User: The target is an anti-sigma factor antagonist from Sphingomonadales: MSDPNLIRVEHPRLDAAIAPAFKDEVTTRVAQGERRVLLDLSAVQFMDSTGLGVLVSLLKRMGGDGRIAVIGAGPAVLKLLQLTRLDTLFAICGSEDEARDALRG

The starting binder is a nanobody, numbered sequentially along its chain: QVQLVESGGGLVQPGRSLRLSCAASGYTSGIFRAAWYRQAPGKQRELVASILIDGLIDYADSVKGRFTISRDNGKNTVYLQMNSLKPEDTAVYYCNVGSYRYWGQGTQVTVSS

This is the structural model for those sequences.
């Protein structure tokens, strides 16, 4: 199995001001139809619904069998993911090992 | 190899309680997120409750105040205490731990007089 596409997000905030640039970045790094992405959000201190919308559009771009695993999410980001129920669309993981396991298949 | 074993389902009268368990074996990473889903005949599978390793919990509105999710990380086990059961709770209940990959086989809960 090839490694998932690992994307380390370097933006401390994923909000409306950053969302267009973040969308361009992930669109450049993730080919349409690519099926496995590991997002490292450890540098992200804040995220709002526009940042989440970019992640949802990324999953849609990957197709019906696409999977995204998230590691490094801090408490504020985790709470947002749970409140929006996006924790049911992404694999929310505590380590790179757990994330790679979730992405197999 | 990872296995999830659900137990505790059954047939009960309305107003009664059941406790579901989901024991995870072979899971080599820590379980970050665990959840219970349910699927009634002819309906889509729906989230019932989820719990993160740090204790954050979410419930479906239809079960809030009646169901309680909990976890025992020392045993890699997740529980669902279901009180004040209603006929609408009739479904197959599935456990999911931390990933797209691992689902239990399901345990039937039937609430009828």
């Amino acid at each position: 199995m090839s490694d998932p596409n690992l994307i380390r997000v370097e933006h401390p905030r994923l909000d409306a001001a950053i969302a267009p640039a973040f969308k361009d970045e992930v669109t450049t790094r993730v080919a349409q139809g690519e099926r496995r992405v590991l997002l490292d959000l450890s540098a992200v201190q804040f995220m709002d619904s526009t940042g989440l919308g970019v992640l949802v559009s990324l999953l849609k771009r990957m197709g019906g069998d696409g999977r995204i695993a998230v590691i490094g999410a801090g408490p504020a980001v985790l709470k947002l993911l749970q409140l929006t129920r996006l924790d049911t669309l992404f694999a929310i993981c505590g380590s790179e090992d757990e994330a790679r396991d979730a992405l197999r298949g | 190899q990872v296995q999830l074993v659900e137990s505790g389902g059954g047939l009960v009268q309305p107003g009664r309680s059941l406790r579901l368990s989901c024991a995870a074996s072979g899971y080599t990473s820590g379980i970050f997120r665990a959840a219970w889903y349910r699927q009634a005949p002819g309906k889509q599978r729906e989230l019932v409750a989820s719990i993160l390793i740090d204790g954050l919990i979410d419930y479906a509105d239809s079960v809030k105040g009646r169901f309680t999710i909990s976890r025992d990380n020392g045993k890699n086990t997740v529980y669902l205490q279901m009180n004040s059961l209603k006929p609408e709770d009739t479904a197959v209940y599935y456990c999911n731990v931390g990933s797209y990959r691992y689902w239990g086989q399901g345990t039937q809960v039937t609430v009828s007089s």

All structures and binding outcomes here are computed predictions rather than measurements.

What does R33K/D58E do as a first step?

Advisor: It is predicted to weaken binding sharply. The binder's R33, in CDR1, forms a salt bridge with the target's D87, and its D58, in CDR2, forms another with the target's R85. Both mutations preserve charge, yet the variant has no reliable pose, so side-chain shape and reach may matter too. The starting design remains the running best.

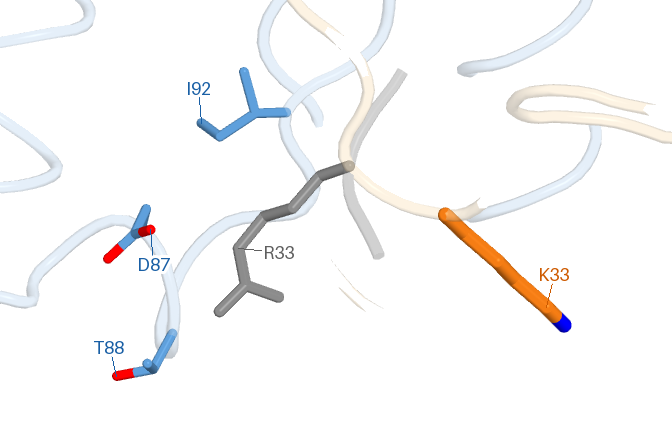
R33K near the target's D87, T88 and I92, with the old side chain gray, the new one orange and the target's residues blue. Only one of the repeated predictions is pictured each time, with dashes for its possible hydrogen bonds; only those that persist from model to model count as bonds in the text.

User: What about G30E/D58E?

Advisor: Predicted affinity falls, so neither is kept. CDR1 position 30 only grazes the target's E98, as glycine or glutamate. The longer E58 still touches the target's Q82 and forms salt bridges with both K79 and R85, but no longer packs against R85. An extra charge pair does not guarantee a better design.

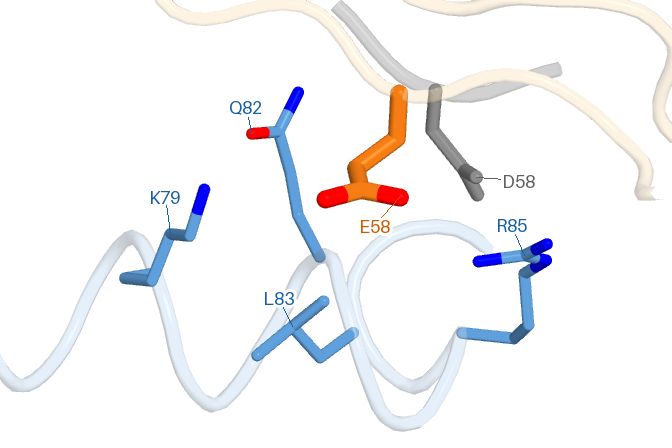
D58E beside the target's K79, Q82, L83 and R85.

User: And S99L/R101L, in CDR3?

Advisor: Predicted affinity drops steeply, and the variant cannot be placed with confidence. The binder's S99 hardly reaches the target's A91, but its R101 makes a salt bridge and a backbone hydrogen bond with the target's D101 and lies against A102 and R104. Leucine cannot supply those polar bonds, which may explain the loss.

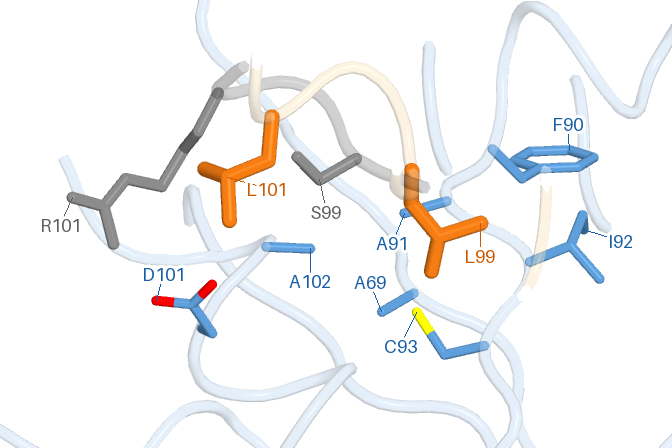
S99L/R101L laid onto the earlier pose, near the target's F90, A91, D101 and A102.

User: How does S50N/Y100F fare?

Advisor: It is predicted to weaken binding greatly, leaving no dependable pose. S50, in CDR2, only brushes the target's Q82 and D87. The binder's Y100 packs against the target's R67, L89, F90 and A91 and hydrogen bonds to the backbone of I68 and L89. Phenylalanine keeps the ring but lacks the hydroxyl, a plausible cost, though N50 may contribute.

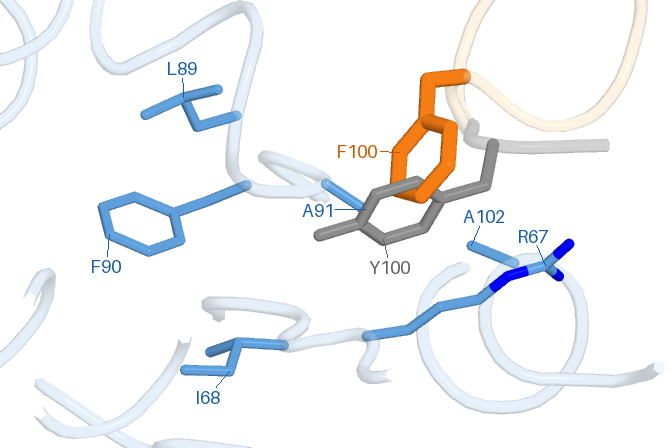
Y100F laid onto the earlier pose, among the target's R67, I68, L89, F90 and A91.

User: What happens with G30Y/Y102R?

Advisor: Predicted affinity falls a long way, and the pose is uncertain. The binder's Y102, in CDR3, rests on the target's D101 and hydrogen bonds to it. Arginine could in principle pair with that aspartate, but it gives up the aromatic ring, while Y30 adds bulk where there was a flexible glycine. Either could be responsible.

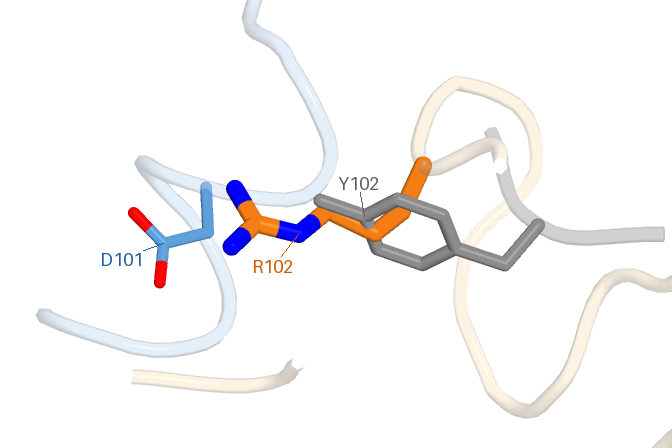
Y102R beside the target's D101.

User: What about S29H/G30E, in CDR1?

Advisor: This pair is predicted to strengthen binding and becomes the running best. The binder's S29 touches only the target's E98, whereas H29 spans D97, E98 and D101 and hydrogen bonds to D101. A ring that can donate a hydrogen bond suits this acidic helix face. E30 still only skims E98, so histidine is the likelier contributor, although it is not tested alone.

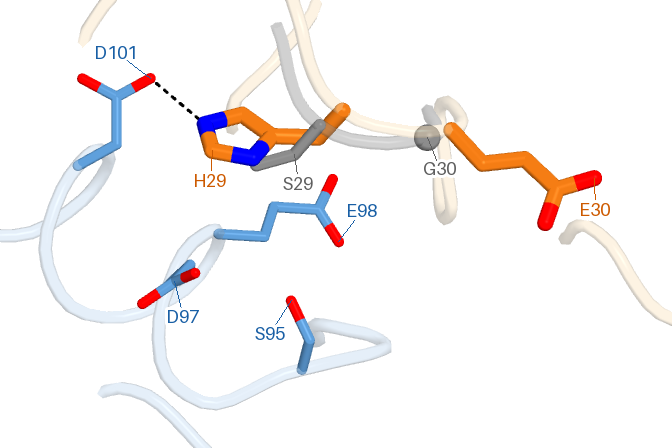
S29H/G30E near the target's S95, D97, E98 and D101.

User: From there, what does L56V/R101G do?

Advisor: Predicted affinity falls sharply, with no trustworthy pose. L56, in CDR2, lies against the target's L78 and K79 and has a backbone hydrogen bond with Q82. Valine shortens its reach, and glycine removes the binder's R101 side chain along with its salt bridge to the target's D101. Both probably give up useful contact.

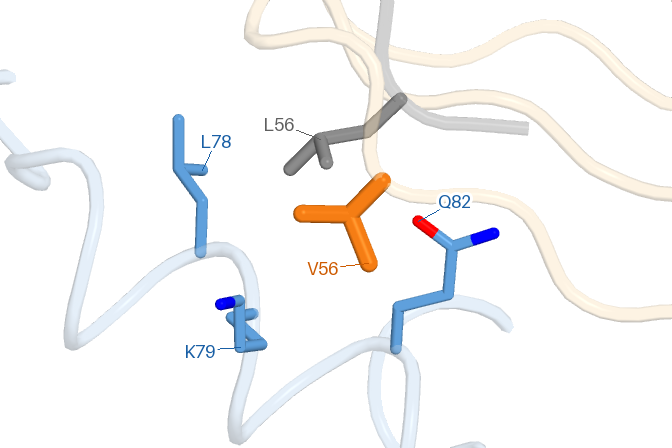
L56V beside the target's L78, K79 and Q82.

User: And H29Y/Y102H?

Advisor: A large fall in affinity is predicted, and the variant's placement is unclear. The binder's H29 and Y102 both hydrogen bond to the target's D101. Exchanging the ring types changes the distance from backbone to donor atom at each position, which may spoil their fit around the same aspartate.

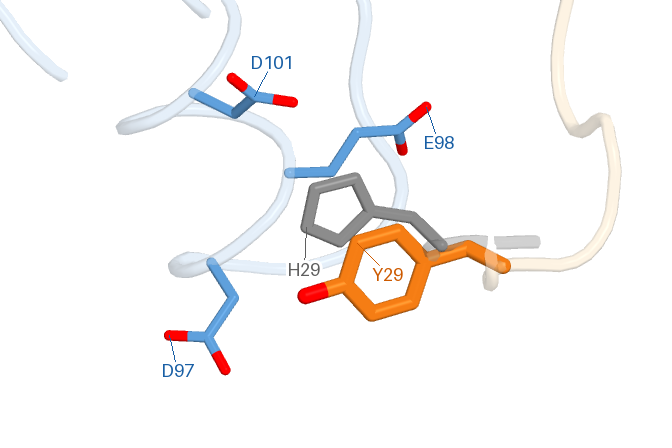
H29Y laid onto the earlier pose, near the target's D97, E98 and D101.

User: What comes of Y100N/R101F?

Advisor: It is predicted to weaken binding. The small N100 makes no lasting contact, losing tyrosine's packing and its hydrogen bonds to the target's I68 and L89 backbone. F101 leaves the target's D101 and settles against R67 and A91, part of the surface Y100 covered. The binder's S50 gains a hydrogen bond to the target's Q82, while its F32 loses a backbone one with E98. The rearrangement apparently does not make up for the lost CDR3 bonds.

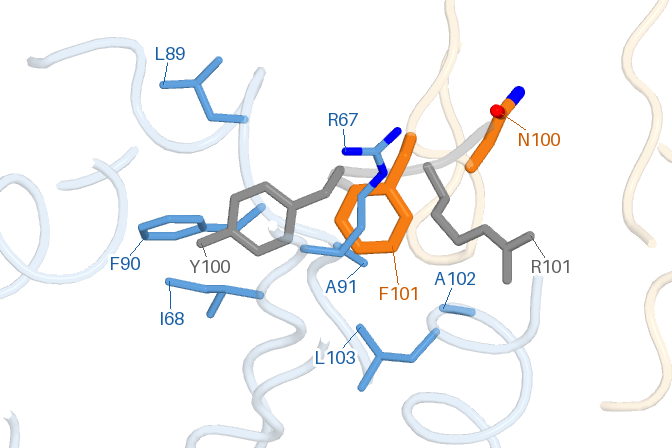
Y100N/R101F near the target's R67, I68, L89, F90 and A91, with the old binder laid onto the new pose.

User: How about Y27F/Y100T?

Advisor: Predicted affinity drops heavily. Y27, in CDR1, packs against and hydrogen bonds to the target's E98, but F27 merely grazes the target's D101. The binder's T100, like asparagine before it, holds no steady contact. That suggests a small polar residue cannot both cover the target's F90 and A91 and reach the backbone of I68 and L89.

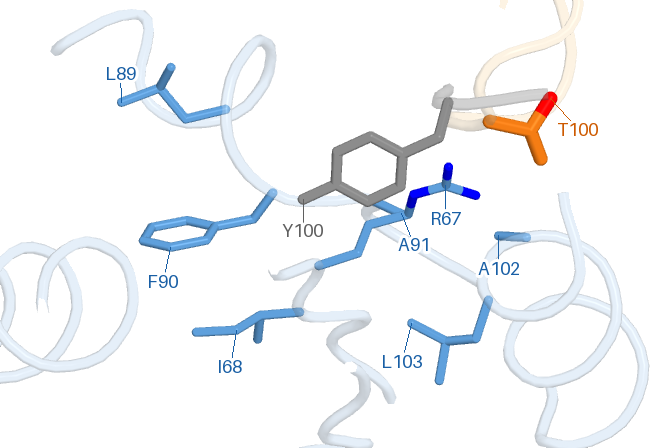
Y100T among the target's R67, I68, L89, F90 and A91.

User: What does L56I/S99E do?

Advisor: It is predicted to weaken binding substantially, and no convincing pose emerges. Isoleucine branches closer to the backbone than leucine, which may alter the fit against the target's L78 and K79. The binder's S99 now rests on the target's A91, and glutamate would bring a negative charge to a largely nonpolar stretch lined with backbone carbonyls. Their effects cannot be separated.

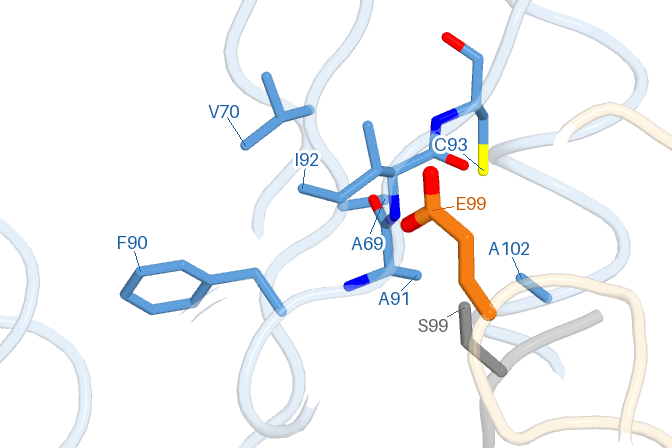
S99E laid onto the earlier pose, near the target's F90, A91, I92 and C93.

User: And H29G/D58N?

Advisor: Predicted affinity falls markedly. The binder's G29 loses histidine's hold on the target's D97, E98 and D101. Its N58 hydrogen bonds to the target's Q82 and still touches R85, but a neutral amide cannot form the salt bridge. The binder's F32 also loses contact with the target's L78 and its backbone bond with E98, so the disturbance seems to spread beyond the mutated positions.

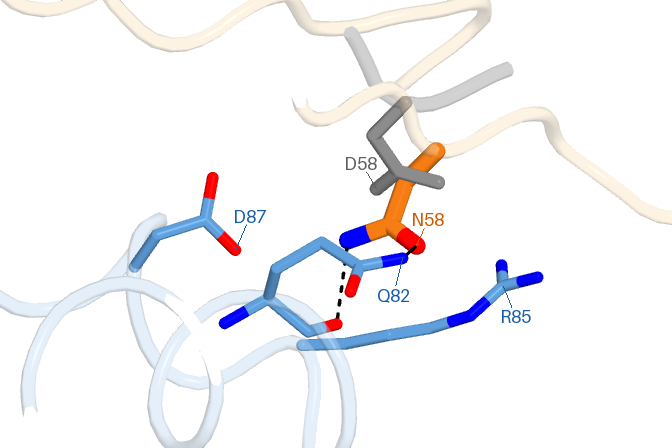
D58N beside the target's Q82, R85 and D87.

User: What about Y27R/D54V?

Advisor: The pair is predicted to weaken binding considerably, without a credible pose. Arginine replaces the binder tyrosine bonded to the target's E98, and valine replaces a CDR2 aspartate that scarcely meets the target's L78. Both look like chemical matches, positive near acidic and nonpolar near nonpolar, so the contacts do not explain the result.

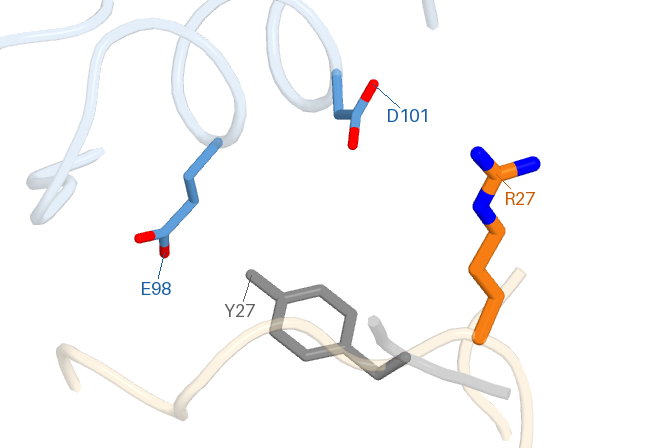
Y27R near the target's E98 and D101.

User: How does H29Y/I57G fare?

Advisor: Predicted affinity is much lower. The binder's Y29 reproduces histidine's contacts with the target's D97, E98 and D101, and I57, in CDR2, has little contact to lose. However, its neighbors L56 and D58 stop packing against the target's L78 and R85, respectively, and the binder's F32 loses its backbone bond with E98. Glycine may loosen CDR2, though tyrosine is not ruled out as a cause.

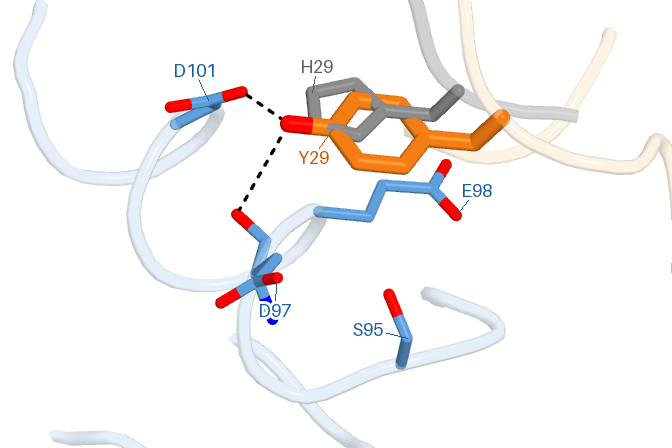
H29Y near the target's S95, D97, E98 and D101.

User: What happens with Y27F/S99K?

Advisor: Predicted affinity rises, making this the running best. Where the binder's S99 touches only the target's A91, K99 extends along T88, L89, F90 and A91 and hydrogen bonds to the T88 backbone. Lysine's long carbon chain suits that surface, and its amine can donate to a carbonyl. The binder's R33 also gains contact with the target's I92. These gains seem to outweigh F27 giving up the hydrogen bond to the target's E98, and lost packing by the binder's H29, L47 and L56. Neither mutation is tested alone.

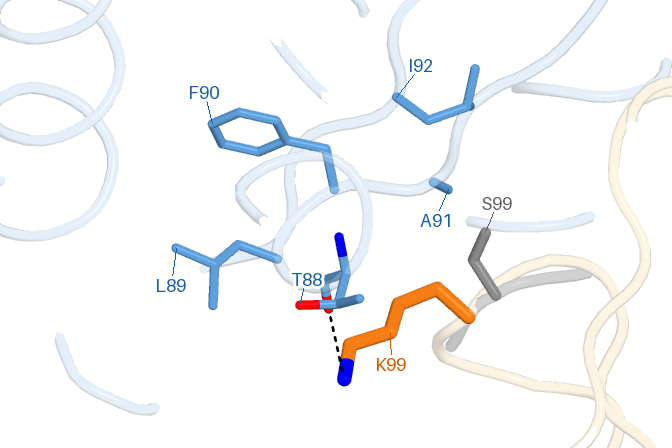
S99K along the target's T88, L89, F90, A91 and I92.

User: And H29G/R101K on that design?

Advisor: It is predicted to weaken binding severely, with the pose left in doubt, so it is not kept. Glycine removes the binder's H29 hydrogen bond to the target's D101. Lysine preserves the charge of the binder's R101, but not the broad guanidinium group suited to bonding with that aspartate at several points. Both mutations may loosen the hold on one target residue.

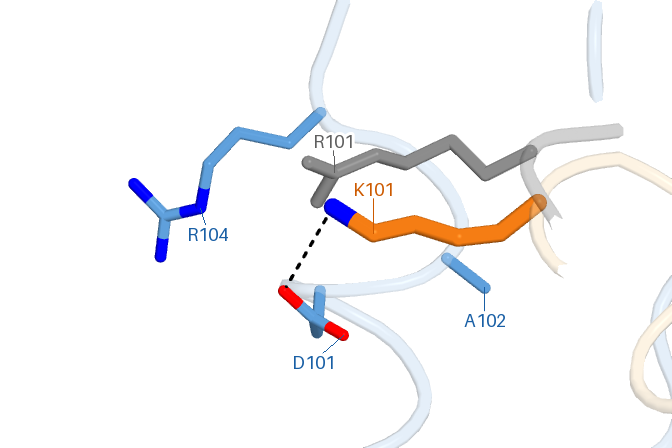
R101K beside the target's D101, A102 and R104.

User: Which design is best overall?

Advisor: The one carrying Y27F/S29H/G30E/S99K, which has a confidently modelled interface and is predicted to bind more strongly than the start: QVQLVESGGGLVQPGRSLRLSCAASGFTHEIFRAAWYRQAPGKQRELVASILIDGLIDYADSVKGRFTISRDNGKNTVYLQMNSLKPEDTAVYYCNVGKYRYWGQGTQVTVSS

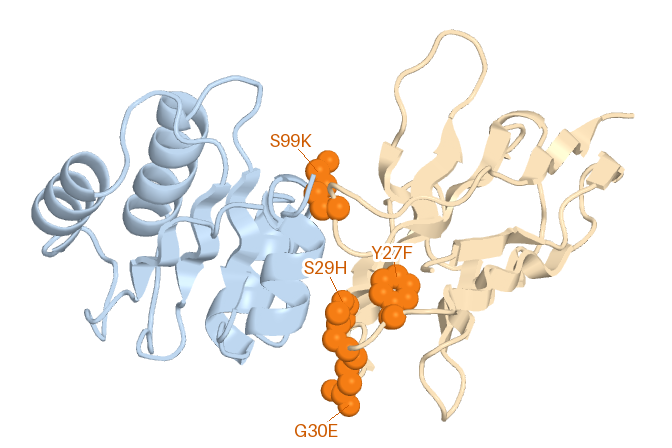
The final complex, with the target pale blue, the binder pale orange and the side chains that differ from the start as orange spheres.

User: What does this target want from a binder?

Advisor: The predictions favor surrounding the target's D101 with hydrogen bond donors, supplied here by the binder's H29, R101 and Y102. Along the target's T88 to A91, they favor side chains that combine packing with a polar tip able to reach backbone: lysine at binder position 99 and tyrosine at 100, which also reaches the target's I68.

The binder's R33 and D58 pair with the target's D87 and R85. Its F32 covers the target's L78, I92, C93 and G94, and its L52 adds nonpolar contact with L78, though neither is varied. Leucine stays at 56, ending against the target's Q82, while binder positions 27 and 30 make little contact in the final design.

Because every step pairs two mutations, the cautions are inferences. The predictions disfavor small residues at binder position 100, replacing R101, and glycine at 29 or 57. They also warn against assuming that similar side chains are interchangeable, since every variant containing R33K, D58E, L56I, Y100F or R101K has lower predicted affinity.